# A minibinder against yeast bis(5'-adenosyl)-triphosphatase

The starting design is a helical minibinder of 71 residues that sits mainly against loops of bis(5'-adenosyl)-triphosphatase from Saccharomyces cerevisiae.

Target sequence: MNKPIYFSKFLVTEQVFYKSKYTYALVNLKPIVPGHVLIVPLRTTVLNLSDLTMPESQDYFKTLQLIHRFIKWQYKADSINVAIQDGPEAGQSVPHLHTHIIPRYKINNVGDLIYDKLDHWDGNGTLTDWQGRRDEYLGVGGRQARKNNSTSATVDGDELSQGPNVLKPDSQRKVRALTEMKKEAEDLQARLEEFVSSDPGLTQWL

Starting design: QPINLQDIINKMKGMSREEQRQYLRDLIAWLKKEGFSKEDPTDEEMDEAFDGLEEPDDETEALLMDLVYPF

Every structure and binding outcome here is computed, and none is measured.

The binder surrounds target Phe10 with Ile3, Leu31, Phe36 and its last four residues, Val68 to Phe71. Binder Glu34 and Asp66 form salt bridges with target Lys9 and Lys30, respectively, while binder Met65 rests against target Leu29, Leu178 and Met181.

## The Phe10 cluster and helix 4

First, Phe36→Leu with Asp66→Ala versus the starting design: they are predicted to bind about the same. Phe36 reaches target Ser8, Lys9, Phe10, Val94 and Pro95, whereas leucine keeps only Val94. Ala66 trades the salt bridge for contact with target Trp130. New hydrogen bonds to target Gly123 and Asn124 may offset the losses.

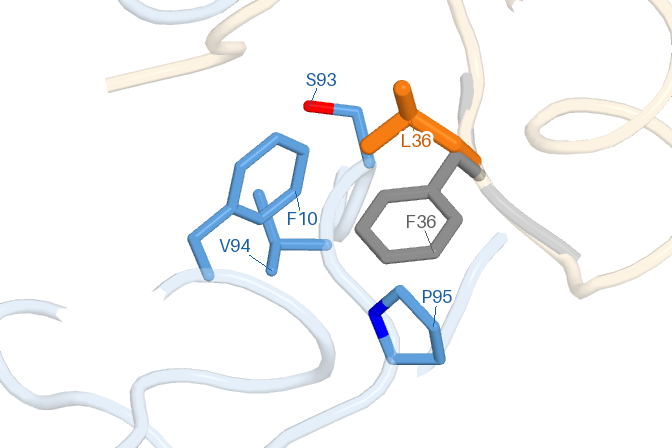
Phe36→Leu beside target Phe10, Val94 and Pro95, with the old side chain gray, the new one orange and target residues blue. Dashes in these pictures mark polar contacts in a single prediction; some don't hold up in repeat predictions, and the text doesn't count them.

For the Ile3→Tyr, Asp66→Met mutant, the interface is predicted to bind much as before. Ile3 makes backbone hydrogen bonds with target Lys9 and Leu11, which tyrosine could in principle keep, but methionine cannot form a salt bridge. The mutant's placement is too uncertain to show what survives.

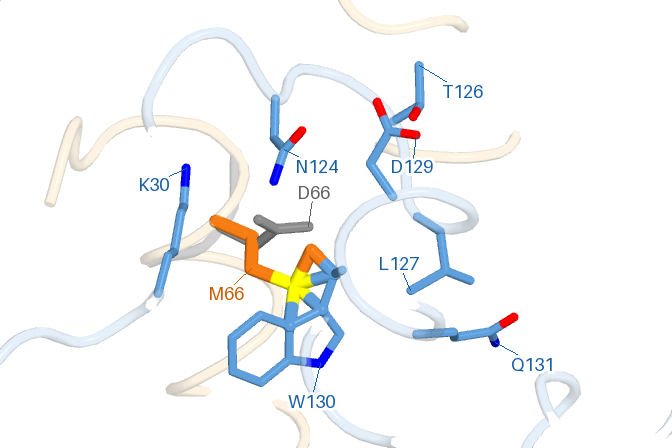
Asp66→Met with target Lys30, Leu127 and Trp130, the old binder overlaid on the new pose.

After Tyr69→Ile and Phe71→Ile, the binder is expected to show roughly unchanged affinity. Both original rings touch target Phe10. Isoleucine may preserve enough hydrophobic character, though no reliable pose confirms this.

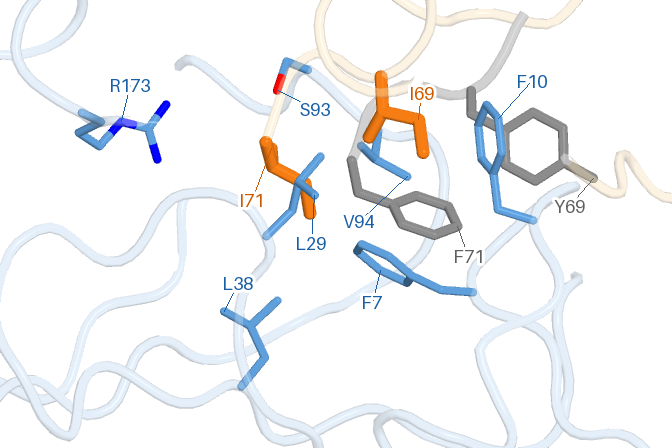
Tyr69→Ile and Phe71→Ile with target Phe7, Phe10 and Leu29.

Next, Asn4→Asp with Phe36→Ile versus the starting design: the mutant is predicted to bind tighter. Asp4 settles against target Leu11, which asparagine only grazes. Ile36 keeps target Phe10, Val94 and Pro95, suggesting that its branching fits here better than leucine's. Either mutation could be responsible, and both carry forward into the best design so far.

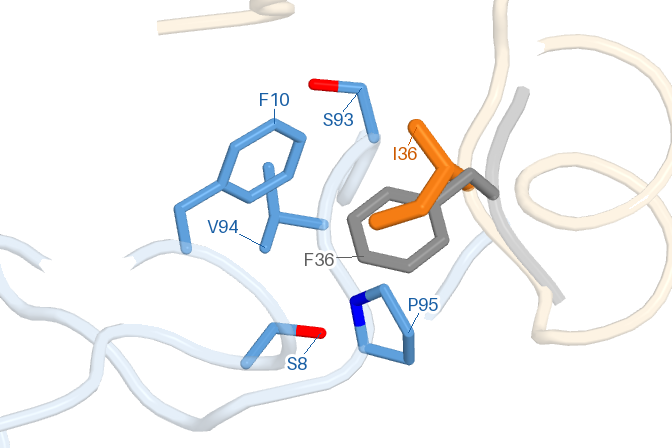
Phe36→Ile with target Phe10, Val94 and Pro95, the old binder overlaid on the new pose.

For the Ala62→Gln, Asp66→Met mutant, the modelled interface binds about as well as the best design so far. Glutamine reaches further than alanine, lying along target Val175 to Ala177 and hydrogen bonding to the Arg176 backbone. Met66 exchanges salt bridges with target Lys30 and Arg133 for contacts with Trp130, Arg134 and Tyr137. Gain and loss may cancel, and the pair is not kept.

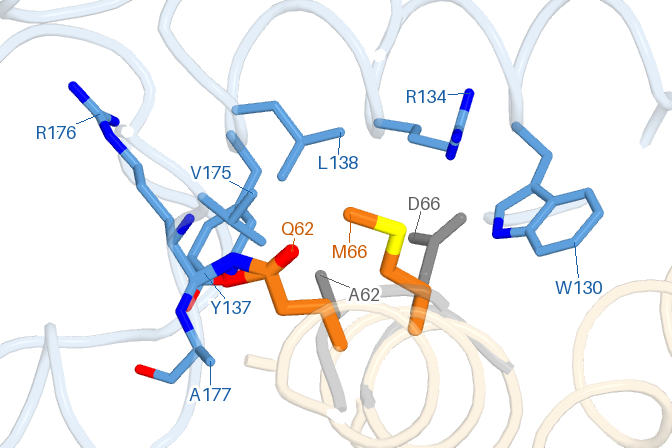
Ala62→Gln and Asp66→Met with target Trp130, Tyr137, Val175 and Arg176.

After Leu31→Ala and Tyr69→Gln, the binder shows a large loss in predicted affinity. Both original residues touch target Phe10, so shrinking one and making the other more polar probably uncovers that ring. The mutant has no dependable pose.

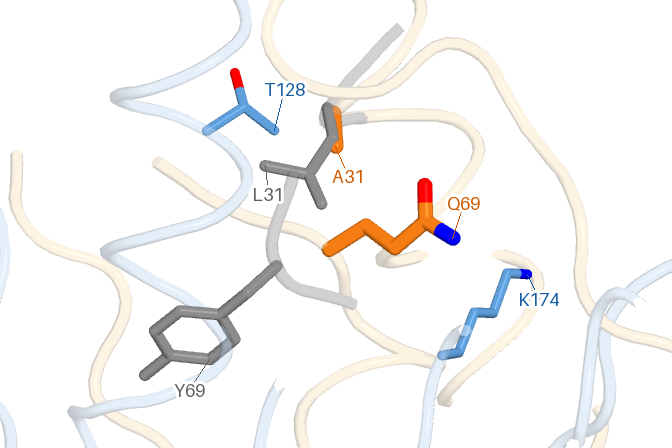
Leu31→Ala and Tyr69→Gln with target Thr128 and Lys174, the old binder overlaid on the new pose.

Now Ile36→Ala with Tyr69→Leu versus the best design so far: the mutant is predicted to bind more weakly. Its placement is uncertain, but alanine is probably too short to span target Phe10, Val94 and Pro95, and Phe10 also loses an aromatic neighbor.

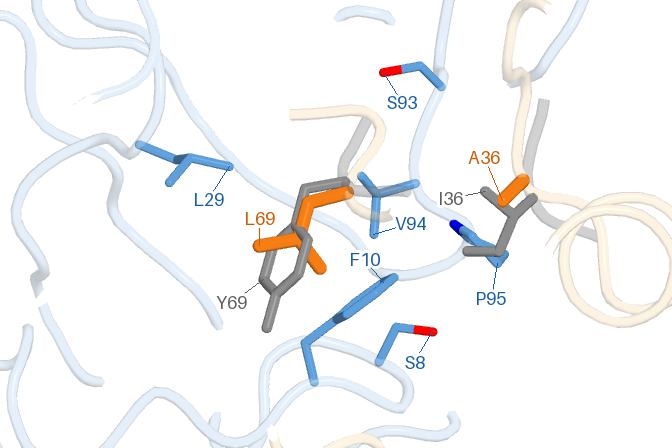
Ile36→Ala and Tyr69→Leu with target Phe10, Leu29, Val94 and Pro95.

## Helix 3 and the binder's C-terminal region

For the Glu48→Ser, Gly52→Asp mutant, the interface is predicted to bind about the same. The Glu48 backbone hydrogen bonds to target Arg143, which Gly52 just brushes. Neither replacement keeps a steady contact, so these interactions appear dispensable.

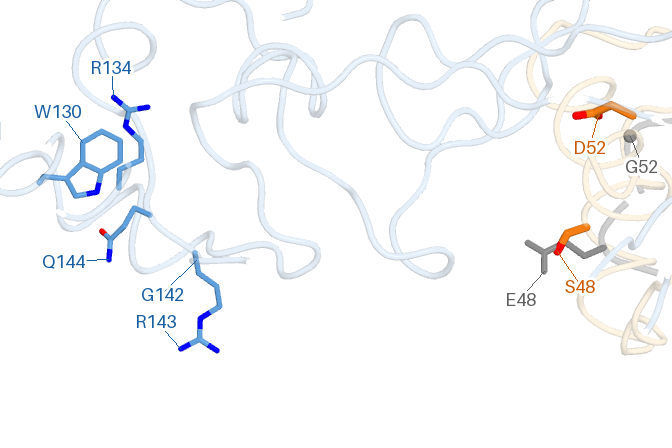
Glu48→Ser and Gly52→Asp with target Gly142, Arg143 and Gln144.

After Asp51→Glu, Met65→Gln and Pro70→Arg, a steep loss in affinity is expected. Asp51 has no steady target partner, but Met65 covers target Leu29, Leu178 and Met181, and Pro70 meets target Phe10 and Val94. Polar replacements plausibly suit these oily surfaces poorly, although the new pose is unresolved.

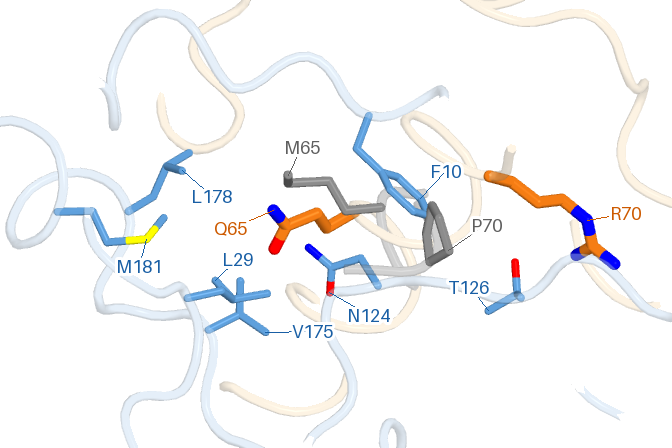
Met65→Gln and Pro70→Arg with target Phe10, Leu29, Leu178 and Met181.

Take Gly35→Val with Phe71→Met versus the best design so far: predicted binding is far weaker. Gly35 skims target Ser93 and Pro95, while Phe71 lies among target Phe7, Phe10, Val12 and Trp121. Valine may strain the binder's loop, and methionine may fill the ring's space poorly. The mutant cannot be placed reliably enough to tell.

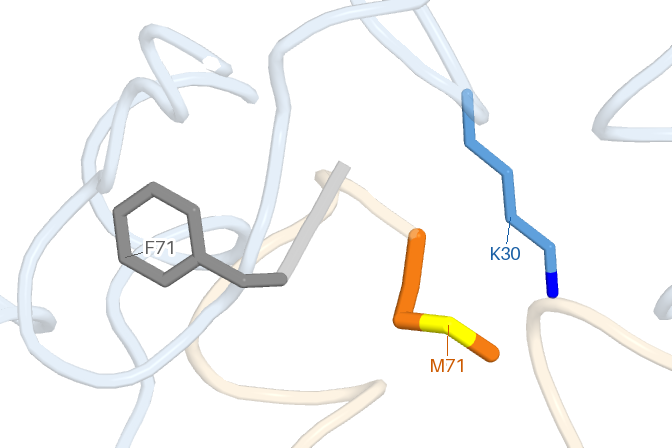
Phe71→Met with target Lys30, the old binder overlaid on the new pose.

For the Ile36→Ala, Ala62→Met, Pro70→Gln mutant, the interface is predicted to bind worse. Ala62 hardly reaches the target, whereas Ile36 and Pro70 both contact target Phe10 and Val94. Losing that nonpolar cover is a likely cause, though the new geometry is uncertain.

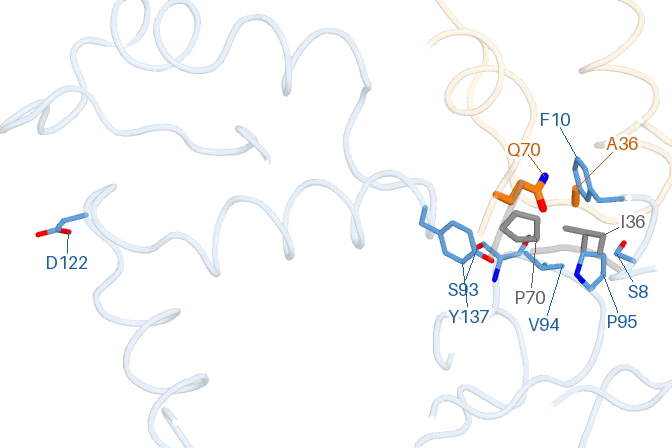
Ile36→Ala and Pro70→Gln with target Phe10, Val94 and Pro95.

After Glu61→Gln and Tyr69→Glu, the binder is expected to lose affinity. Glu61 only grazes target Ala177 to Thr179, so suspicion falls on replacing a ring with a charge beside target Phe10. No trustworthy pose is available to check this.

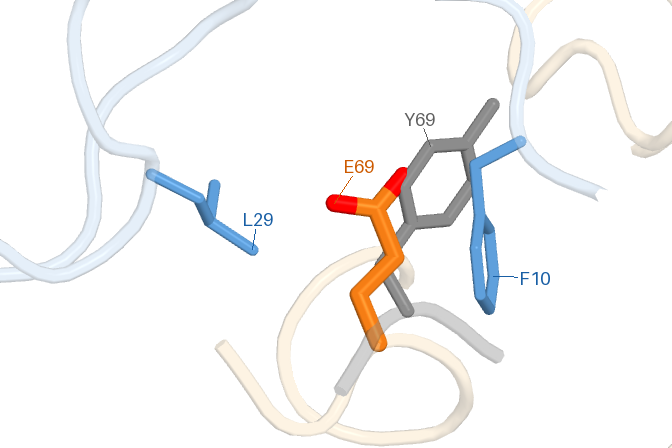
Tyr69→Glu with target Phe10 and Leu29.

Consider Glu45→Leu with Ala49→Asp versus the best design so far: the mutant is predicted to bind much more weakly. Glu45 touches target Trp130, Ala49 has no steady partner, and the new placement is unclear. The contacts do not explain so large a drop, though aspartate might destabilize helix 3.

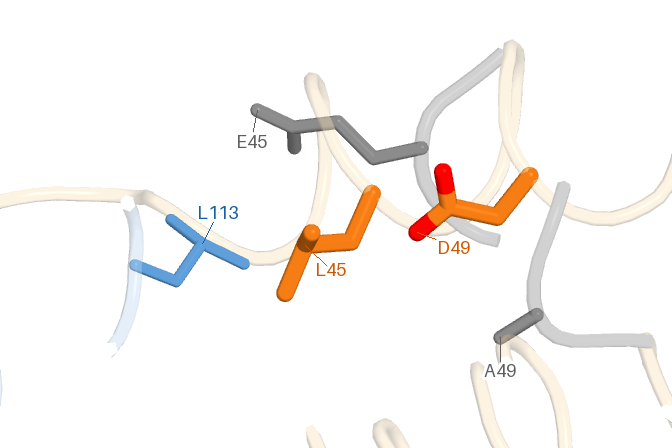
Glu45→Leu and Ala49→Asp with target Leu113, the old binder overlaid on the new pose.

## Around target Lys9 and Val175

For the Trp30→Tyr, Glu34→Asn, Lys38→Phe mutant, the modelled interface binds worse. Tyr30 scarcely reaches target Lys9, and neutral Asn34 touches it without the salt bridge. The binder shifts, and its Ser37 loses a backbone hydrogen bond with target Ser93. New contacts from Phe38 to target Asn124 and Thr126 apparently do not compensate.

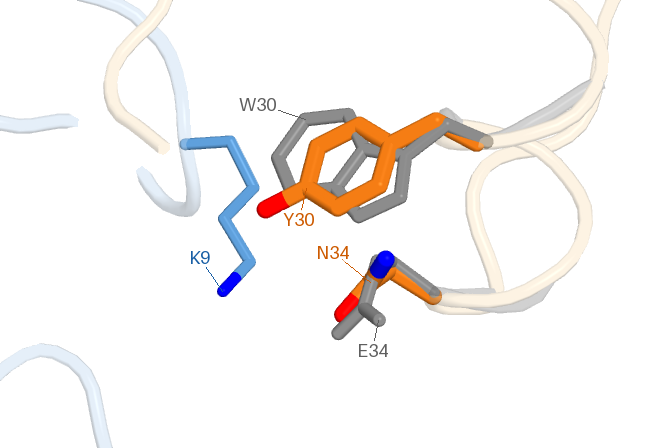
Trp30→Tyr and Glu34→Asn with target Lys9, the old binder overlaid on the new pose.

After Gln6→Arg, Ile36→Met and Lys38→Met, the binder shows a gain in predicted affinity. Long, flexible Met36 keeps target Phe10, Val94 and Pro95 and adds Lys9, while Arg6 and Met38 make no steady target contact. The pose also shifts: binder Glu39 meets target Gly142 and Arg143, and binder Phe71 loses its backbone bond to target Leu29. Methionine's reach at position 36 may help, but its effect is not isolated. All three mutations carry forward.

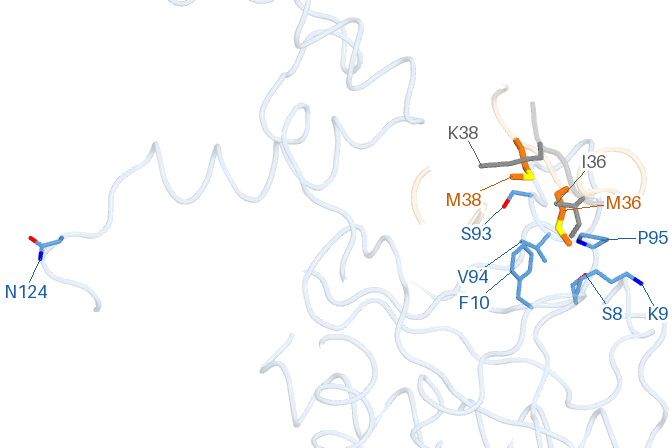
Ile36→Met and Lys38→Met with target Lys9, Phe10, Val94, Pro95 and Asn124.

Then Pro2→Ile with Ala62→Gln versus this new best design: the mutant is predicted to bind tighter. Ile2 touches target Tyr6, as proline does. Gln62 turns a glancing contact into close packing along target Val175 to Ala177 and hydrogen bonds to the Val175 backbone. Binder Pro70 gains a hydrogen bond to target Ser93, while binder Glu39 releases target Arg143. Unlike the earlier Gln62 mutant, this one retains Asp66, which may matter, as may Ile2 or the intervening mutations. Both changes are kept.

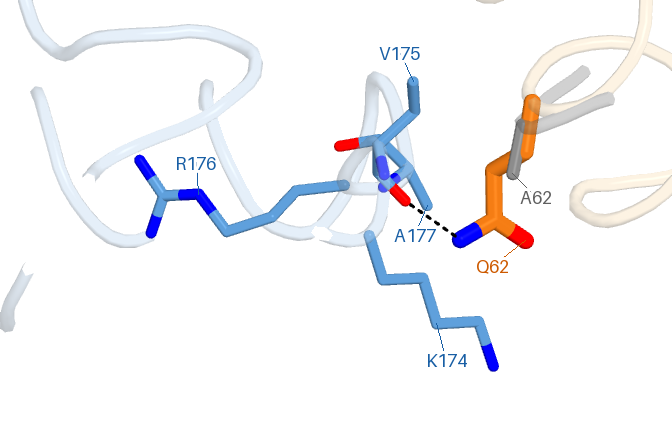
Ala62→Gln with target Val175, Arg176 and Ala177.

For the Glu34→Tyr, Glu61→Asn mutant, the interface is predicted to bind far worse. Tyr34 touches target Lys9 and Pro95 but cannot form the salt bridge, while Asn61 keeps the contact with target Leu178. The hydrogen bonds from binder Gln62 and Pro70 also vanish, so lost polar interactions are a plausible cause.

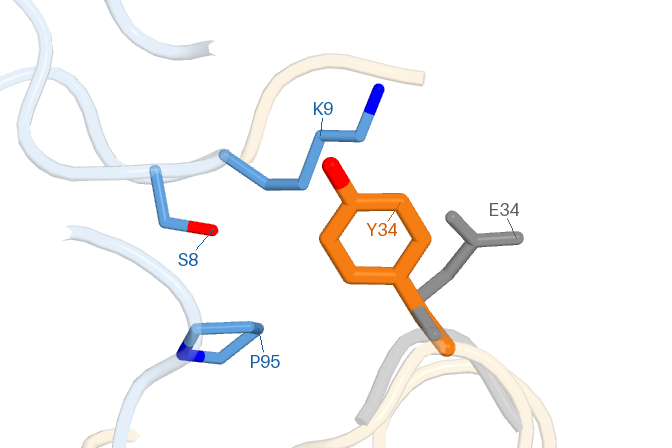
Glu34→Tyr with target Ser8, Lys9 and Pro95.

After Ile3→Trp and Asp66→Lys, the binder is expected to show a large loss in affinity. Tryptophan may crowd the backbone pairing with target Lys9 and Leu11, and lysine may repel target Lys30, formerly a salt-bridge partner. With the pose unresolved, both remain conjectures.

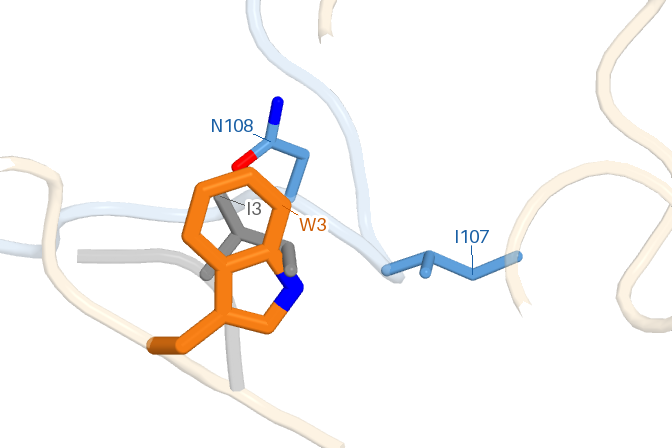
Ile3→Trp with target Ile107 and Asn108, the old binder overlaid on the new pose.

Compare Met36→Ala plus Tyr69→Glu with the best design so far: predicted binding is far weaker. Met36 spans target Lys9, Phe10, Val94 and Pro95, and Tyr69 covers target Phe10 and Leu29. A methyl group and a charge probably cannot replace that packing, though the mutant's position is uncertain.

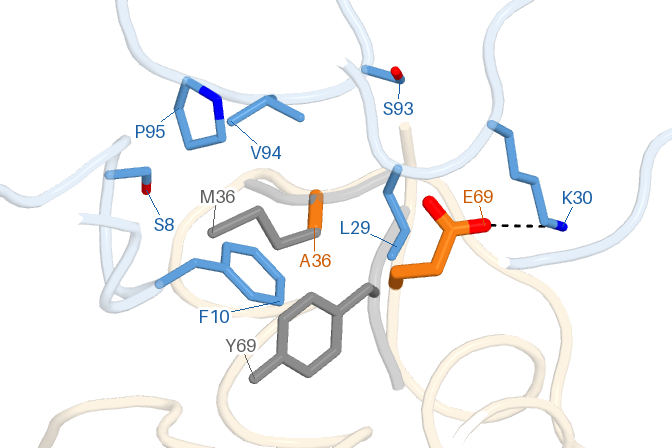
Met36→Ala and Tyr69→Glu with target Phe10, Leu29, Val94 and Pro95.

## The whole interface

The best design overall carries Pro2→Ile, Asn4→Asp, Gln6→Arg, Phe36→Met, Lys38→Met and Ala62→Gln. It is predicted to bind far better than the start, with a confidently modelled interface.

Final design: QIIDLRDIINKMKGMSREEQRQYLRDLIAWLKKEGMSMEDPTDEEMDEAFDGLEEPDDETEQLLMDLVYPF

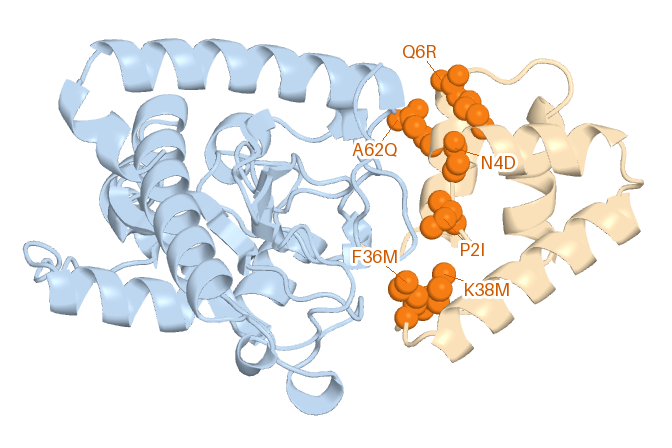
The final complex, with the target pale blue, the binder pale orange and side chains that differ from the start as orange spheres.

Because every mutant combines changes, preferences at single positions are inferences. The predictions favor a hydrophobic enclosure for target Phe10, built from binder Ile3, Leu31, Met36, Tyr69, Pro70 and Phe71, with binder Met65 covering target Leu29 and Leu178. Methionine or isoleucine suits position 36, and paired isoleucines are tolerated at 69 and 71.

Around this core, they favor binder Glu34 opposite target Lys9, binder Gln62 along the target backbone near Val175, and backbone hydrogen bonds from binder positions 3 and 37. Binder position 66, facing target Lys30, accepts aspartate, alanine or methionine.

The binder changes to avoid are those that accompany predicted losses: alanine at 31 or 36, glutamine or charged residues at 65, 69 or 70, removal of the acid at 34, and the pairs Trp3 with Lys66, Val35 with Met71, and Leu45 with Asp49.